Mutations in a minibinder against chorismate mutase

The target was chorismate mutase from Alphaproteobacteria.

Target sequence: MSSHKIFTEKRKAIEYPARKCTTMAELRDEIDQLDRVIVELLSVRQGCMEQAAEIKQDRNLVRDEERVEDVVAKVLAHADKVGAHPELVEMLYRDMIEWCINYEMTVFDSARDGD

Starting binder sequence: SNLRAELEGANANEVFRILIQIIRAGSKRYYREFRRSRRGARRALRDLRRAFARGARLAREIHPDDPEAQRKVRVAEEIFAVRDAVFASQLRR

Structure prediction before any mutation:
């Protein structure tokens, strides 16, 4: 089963706006389900860093400042479109991208460590 | 000012970083003001627009024969345009 199919099915379960809840117990259950989906998507995105490390031929290609700013711009535009606060999205994405760059460097170096 | 001096010593990558820092600093102020008032956020956005326009203009003026620096300015302008549209959209709501 392809990872694309799995994530497409999880995408279908996400509603905009969030499901209306009438009790805190119900709302906490909804948030817990959303948090699991968020973490699963982060795991898939992390896997893309591993692929990037394999594809890139030079360590200098891992940190691409123009690409970082492009990613932030794209997620801010989407945040505005779907009603997410841009401040929240930028804060989260900049910290995530910085971690991911360092992770990609680690994967890059490990793949070539036996040389 | 200090901005012109920084740009005069800058290579193309440093030009890009300087312009992005203008955007990031202005955005931080915009976010802070947006939590307080729409009027404050509008002032922050206006100030950011002015600061970025000045930075981009100076970068072009100082590095007129450096094609890579000119390209970096255009990329920074594209990045700013998206952010400007997002902030303007927030303020209309």
């Amino acid at each position: 089963m392809s990872s694309h199919k799995i994530f497409t099915e999880k995408r279908k379960a996400i509603e905009y706006p969030a499901r209306k809840c009438t009790t805190m117990a119900e709302l906490r259950d909804e948030i817990d389900q959303l948090d699991r989906v968020i973490v699963e998507l982060l795991s898939v995105r992390q896997g893309c860093m591993e692929q990037a490390a394999e594809i890139k031929q030079d360590r200098n290609l891992v940190r691409d400042e123009e690409r970082v700013e492009d990613v932030v711009a794209k997620v801010l535009a989407h945040a505005d479109k779907v009603g997410a606060h841009p401040e929240l999205v930028e804060m989260l994405y900049r910290d995530m991208i910085e971690w991911c760059i360092n992770y990609e460097m680690t994967v890059f170096d490990s793949a070539r460590d036996g040389d | 000012s200090n901005l012109r001096a920084e740009l005069e010593g800058a290579n193309a990558n440093e030009v890009f970083r300087i312009l992005i820092q203008i955007i990031r600093a202005g955005s931080k102020r915009y976010y802070r003001e947006f939590r307080r008032s729409r009027r404050g956020a509008r002032r922050a956005l206006r100030d950011l627009r002015r600061a970025f326009a000045r930075g981009a203009r100076l970068a072009r003026e100082i590095h007129p024969d450096d094609p890579e620096a000119q390209r970096k300015v255009r990329v920074a302008e594209e990045i700013f345009a998206v952010r400007d549209a997002v902030f303007a959209s927030q303020l209309r709501r």

Every structure and every verdict on binding here came from a prediction, not from a measurement.

The first variant carried the binder mutations Phe16His and Val86Met and was strongly disfavored by the calculation. In the parent sequence, Phe16 lay against target Glu65, Glu66 and Glu69, and Val86 against target Leu76, Asp80 and Pro86. The variant could not be placed reliably on the target, and the loss could not be assigned to either mutation. Both were dropped.

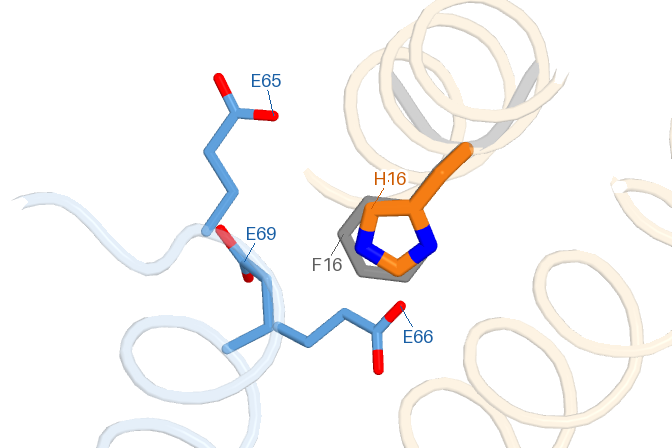
Phe16His overlaid on the parent pose near target Glu65, Glu66 and Glu69, with the old side chain gray, the new one orange and target residues blue. These views use one predicted model apiece and draw its polar contacts as dashes; only those that persist from model to model count as bonds in the text.

Tyr31Trp, in the binder's second helix, left predicted affinity about the same and was not kept. Tyrosine had touched target Pro86 and Glu87 and hydrogen-bonded to Glu90. Tryptophan extended the packing to target His85 but lacked the hydrogen bond, so the two changes may have cancelled.

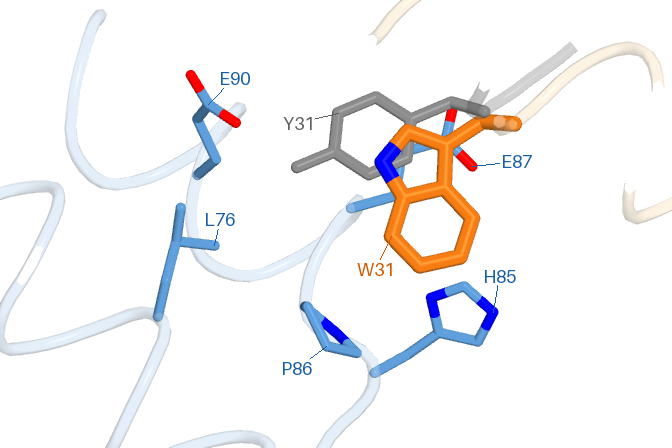
Tyr31Trp beside target His85, Pro86, Glu87 and Glu90.

Ile20Asn, in the same helix, came out behind in the prediction. Asparagine preserved isoleucine's contact with target Glu69 and added a hydrogen bond to it, while binder Arg17 stopped packing against target Glu65. The new bond perhaps failed to repay the cost of stripping water from a polar amide. Isoleucine stayed.

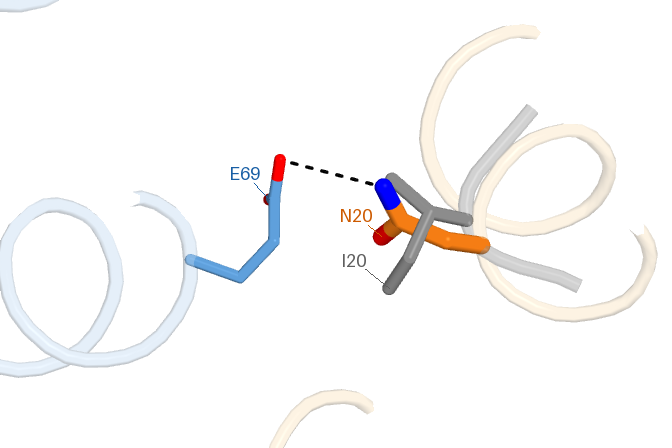
Ile20Asn next to target Glu69.

Arg83Tyr, in the binder's fourth helix, gave a predicted gain and entered the parent sequence. Arginine had formed a salt bridge with target Glu90 but also sat near the positive charge of target Arg94. Tyrosine hydrogen-bonded to both and packed against target Leu76 and Glu90, although binder Tyr31 lost contact with target Pro86. A neutral hydroxyl that can both donate and accept hydrogen bonds probably suited this patch of mixed charge.

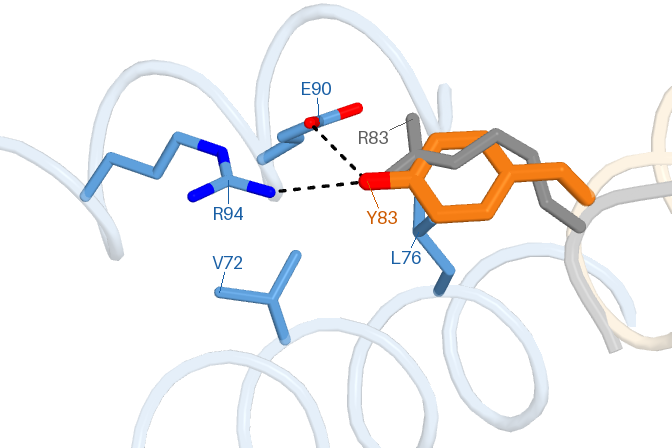
Arg83Tyr among target Val72, Leu76, Glu90 and Arg94.

With Arg71Asn, earlier in the fourth helix, predicted affinity was lower. Arginine's salt bridge to target Glu66 disappeared, and asparagine, shorter and uncharged, found no lasting contact in its place. Binder Glu68 was no longer close to the like charge of Glu66, but any relief was apparently insufficient. The mutation was discarded.

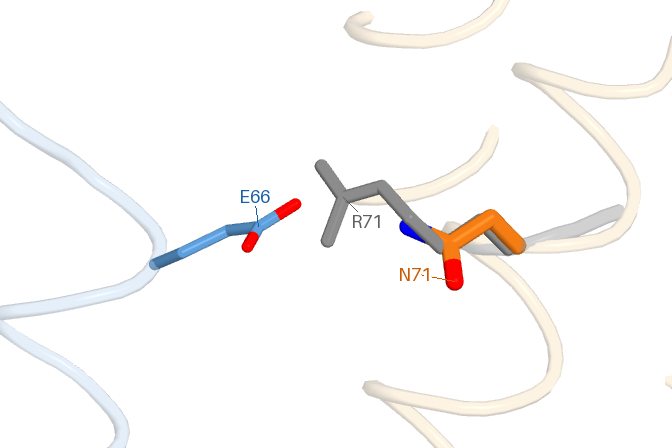
Arg71Asn with target Glu66.

The predicted effect of Val86Phe, toward the far end of that helix, was negative, so valine was retained. Phenylalanine still met target Leu76, Asp80 and Pro86 and also reached Ala79, and binder Tyr31 regained target Pro86. These added contacts did not explain the loss, though the ring may have been too bulky for the site.

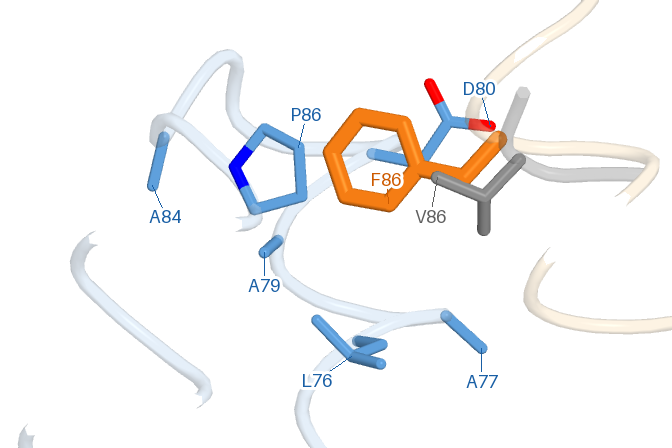
Val86Phe against target Leu76, Ala79, Asp80 and Pro86.

Arg71Tyr together with Val82Ile produced a large predicted loss, and neither was adopted. Tyr71 only grazed target Glu66, where arginine had made a salt bridge, while Ile82 rested on target Ala73 as valine had. Binder Arg93 also lost its salt bridge and backbone hydrogen bond to target Asp80. Losing charge pairs at both ends of the interface plausibly mattered, but each mutation's share was unresolved.

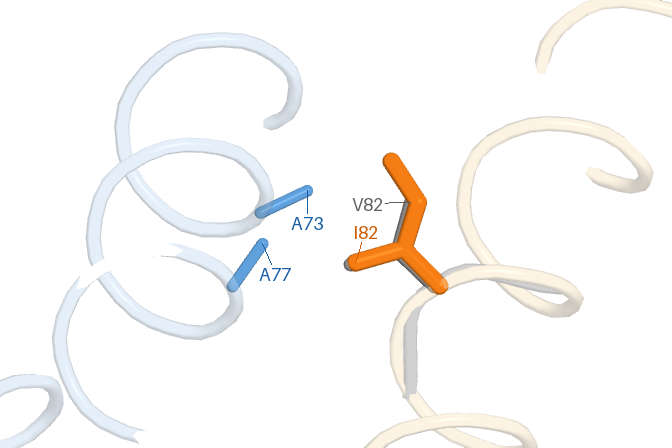
Val82Ile near target Ala73 and Ala77, with the parent binder overlaid on the new pose.

A variant combining Tyr31Arg and Tyr83Arg fell far behind in the prediction and was set aside. No dependable binding arrangement emerged. In the parent sequence, Tyr31 touched target Glu87, and Tyr83 engaged target Leu76, Glu90 and Arg94. Undoing the earlier gain at position 83 probably contributed, and Arg31 may have added to the damage.

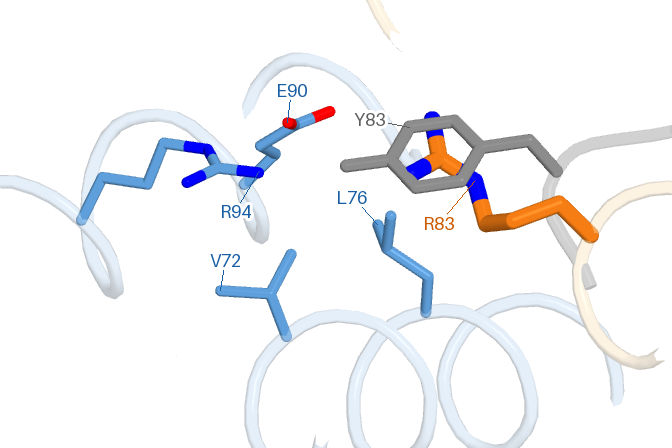
Tyr83Arg with target Val72, Leu76, Glu90 and Arg94.

Tyr83Met with Arg93Glu was disfavored by the calculation, leaving the parent sequence unchanged. Methionine still reached target Leu76 but gave up the hydrogen bonds to Glu90 and Arg94. At the binder's tail, Arg93 had held both the side chain and backbone of target Asp80, whereas glutamate, which shares aspartate's charge, made no stable contact. Either loss could have accounted for the result.

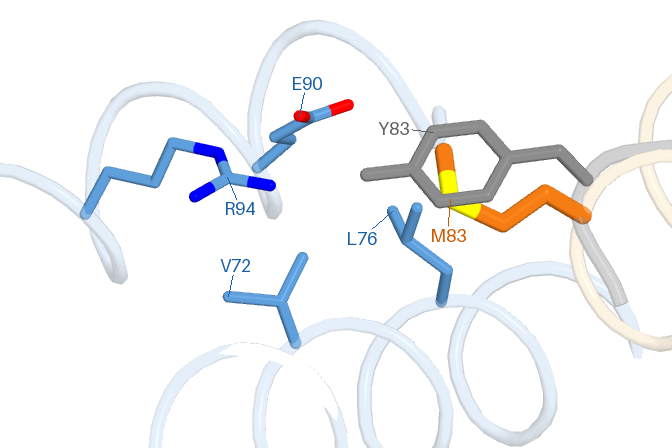
Tyr83Met facing target Leu76, Glu90 and Arg94.

Pairing Phe16Arg with Arg93Tyr lowered predicted affinity. Arg16 formed salt bridges with target Glu65 and Glu66 but lacked the ring's contact with Glu69, and binder Arg71 lost its own bridge to Glu66. Tyr93 left target Asp80 for target Met1, Ile6, Glu9 and Lys10. The new contacts seemed a poor trade for the old, and neither mutation was carried forward.

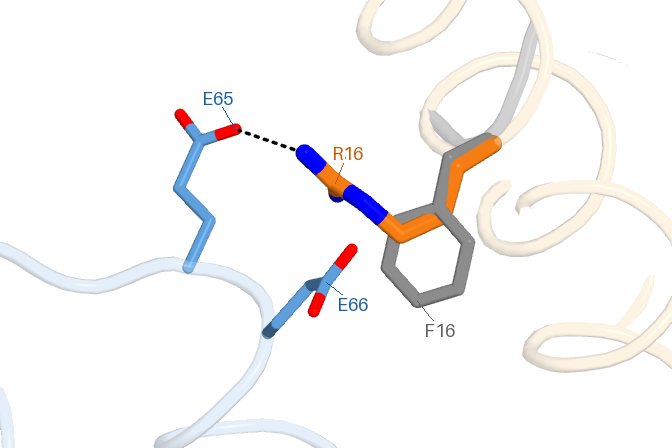
Phe16Arg near target Glu65 and Glu66, with the parent binder superimposed on the new pose.

For Lys72Glu, in the fourth helix, the predicted effect was strongly negative. Lysine had both lain against target Glu66 and formed a salt bridge with it, and the variant yielded no trustworthy model of the complex. Reversing the charge likely turned attraction into repulsion at this acidic patch. Lysine was kept.

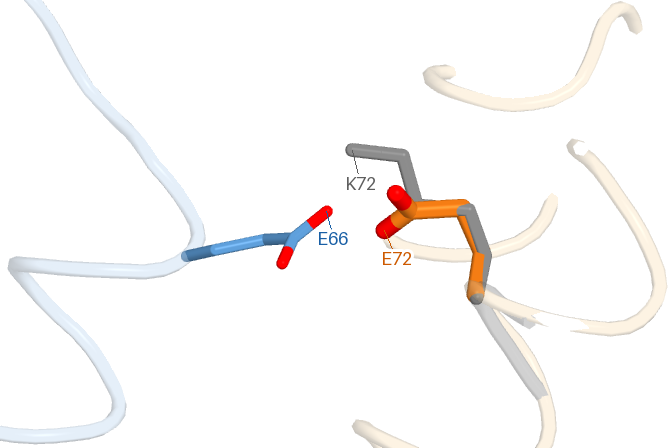
Lys72Glu overlaid on the parent pose beside target Glu66.

Tyr31Glu brought a predicted loss and was rejected. Glutamate maintained the contact with target Glu87 but put a negative charge near both that residue and target Glu90, making repulsion the likely cause.

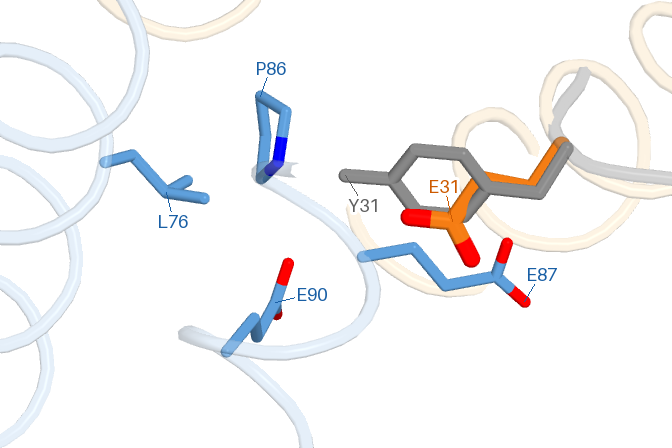
Tyr31Glu near target Pro86, Glu87 and Glu90.

The calculation disfavored Arg71Gln, and arginine remained. Although longer than asparagine, glutamine likewise had no persistent partner on the target. Every replacement tried here had removed the salt bridge to target Glu66, suggesting that the position needed positive charge as well as reach.

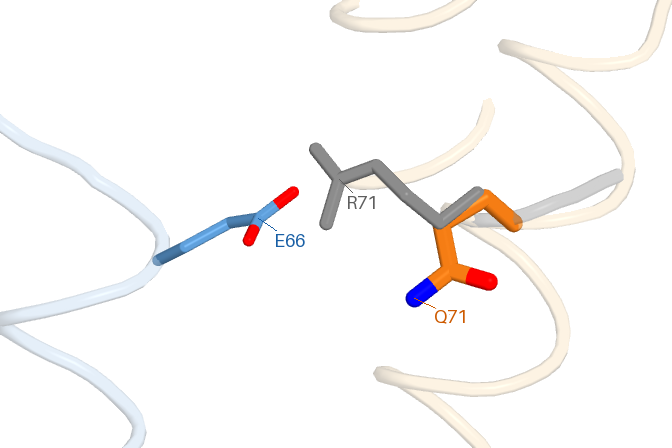
Arg71Gln alongside target Glu66.

Tyr31Trp, now tested with Tyr83 present, came out ahead in the prediction and joined the parent sequence. Tyrosine in this background touched only target Glu87, whereas tryptophan covered both Pro86 and Glu87, and binder Gln90 gained a hydrogen bond to target Asp80. The same mutation had been neutral alongside Arg83. This time the larger ring restored a missing contact and had no hydrogen bond to target Glu90 to sacrifice, which may explain the difference.

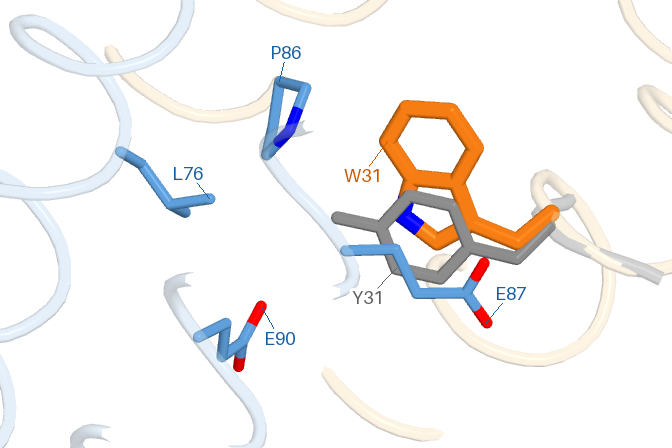
Tyr31Trp with target Leu76, Pro86, Glu87 and Glu90.

Predicted affinity was lower with Trp31Arg, so tryptophan stayed. Arginine still touched target Glu87 and added a salt bridge to Glu90, but it no longer covered Pro86. Binder Gln90 also lost its contacts with target Asp80 and Pro86. Aromatic packing over the proline appeared to be worth more than another charge pair.

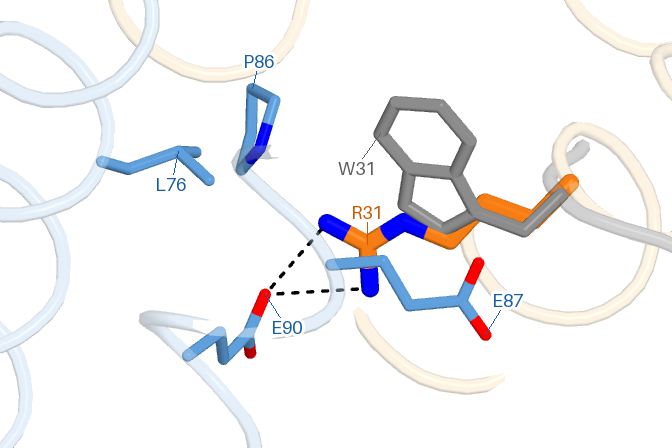
Trp31Arg beside target Pro86, Glu87 and Glu90.

Glu33Leu, in the second helix, made no appreciable difference to the prediction and was not retained. Neither side chain engaged the target consistently, which fitted the indifference to swapping an acid for a hydrophobic residue.

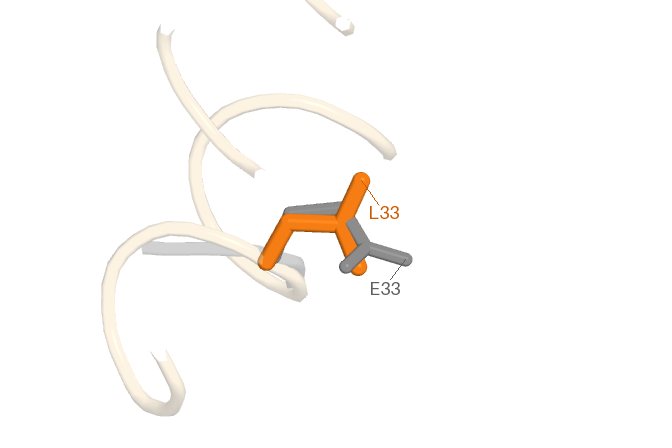
Glu33Leu, with no target residue near enough to be shown.

Ile20His plus Arg24Tyr, both in the second helix, led to much lower predicted affinity and were dropped. His20 stayed against target Glu69 and hydrogen-bonded to it and to target Arg94. Tyr24 removed a like-charge pairing with Arg94 but kept little of arginine's packing there. The contacts did not readily explain so large a loss, although, as with Asn20, new hydrogen bonds at position 20 came without a net gain.

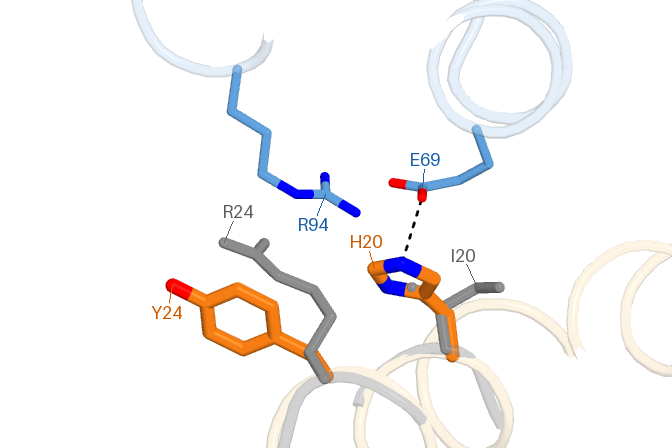
Ile20His and Arg24Tyr with target Glu69 and Arg94.

Arg17His with Val75His gave a large predicted gain, and both were kept. In the second helix, His17 remained against target Glu65, with a hydrogen bond replacing arginine's salt bridge. In the fourth, His75 preserved valine's packing against target Glu66 and added hydrogen bonds to Glu66 and Asp70. A ring that can both pack and donate hydrogen bonds plausibly suited these carboxylates, but neither mutation was tested alone, so the credit belonged to the pair.

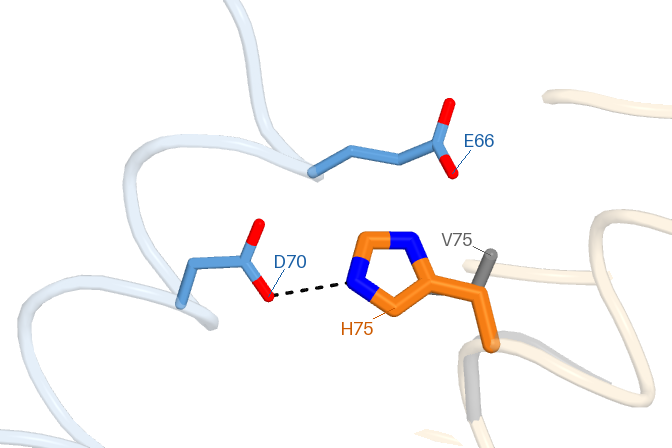
Val75His next to target Glu66 and Asp70.

That variant was the best overall. It carried Arg17His, Tyr31Trp, Val75His and Arg83Tyr, had a confidently modelled interface, and came out far ahead of the starting design in the prediction.

Final binder sequence: SNLRAELEGANANEVFHILIQIIRAGSKRYWREFRRSRRGARRALRDLRRAFARGARLAREIHPDDPEAQRKVRHAEEIFAVYDAVFASQLRR

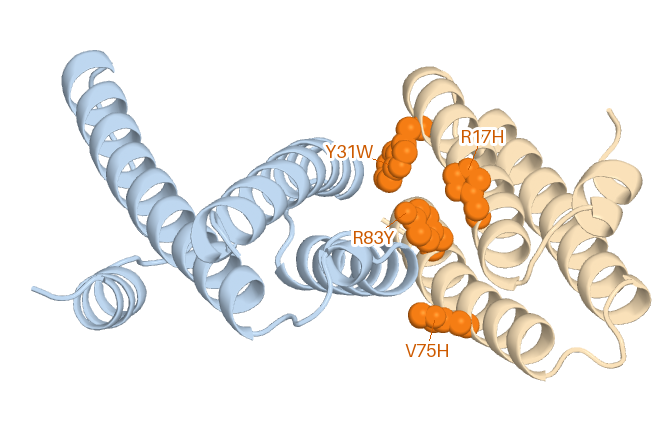
The whole final complex, with the target pale blue, the binder pale orange and the side chains that differ from the start as orange spheres.

Against the target's acidic stretch of Glu65, Glu66, Glu69 and Asp70, the predictions favored a binder with long, positive side chains at 71 and 72, histidines at 17 and 75 as a pair, and hydrophobic packing from Phe16 and Ile20. Around target Leu76, Pro86, Glu87, Glu90 and Arg94, they favored a hydrogen-bonding tyrosine at binder position 83, tryptophan at 31 once that tyrosine was present, and a compact valine at 86. Binder Arg93 held target Asp80, although it, like Phe16, was only ever changed in double mutants.

The predictions argued against acids at binder positions 31 and 72, neutral residues at 71, a polar amide at 20 and a bulky ring at 86. Even on this largely acidic surface, a new salt bridge or hydrogen bond did not ensure higher predicted affinity. The favored variants added contacts while preserving the packing that the replaced side chains had supplied.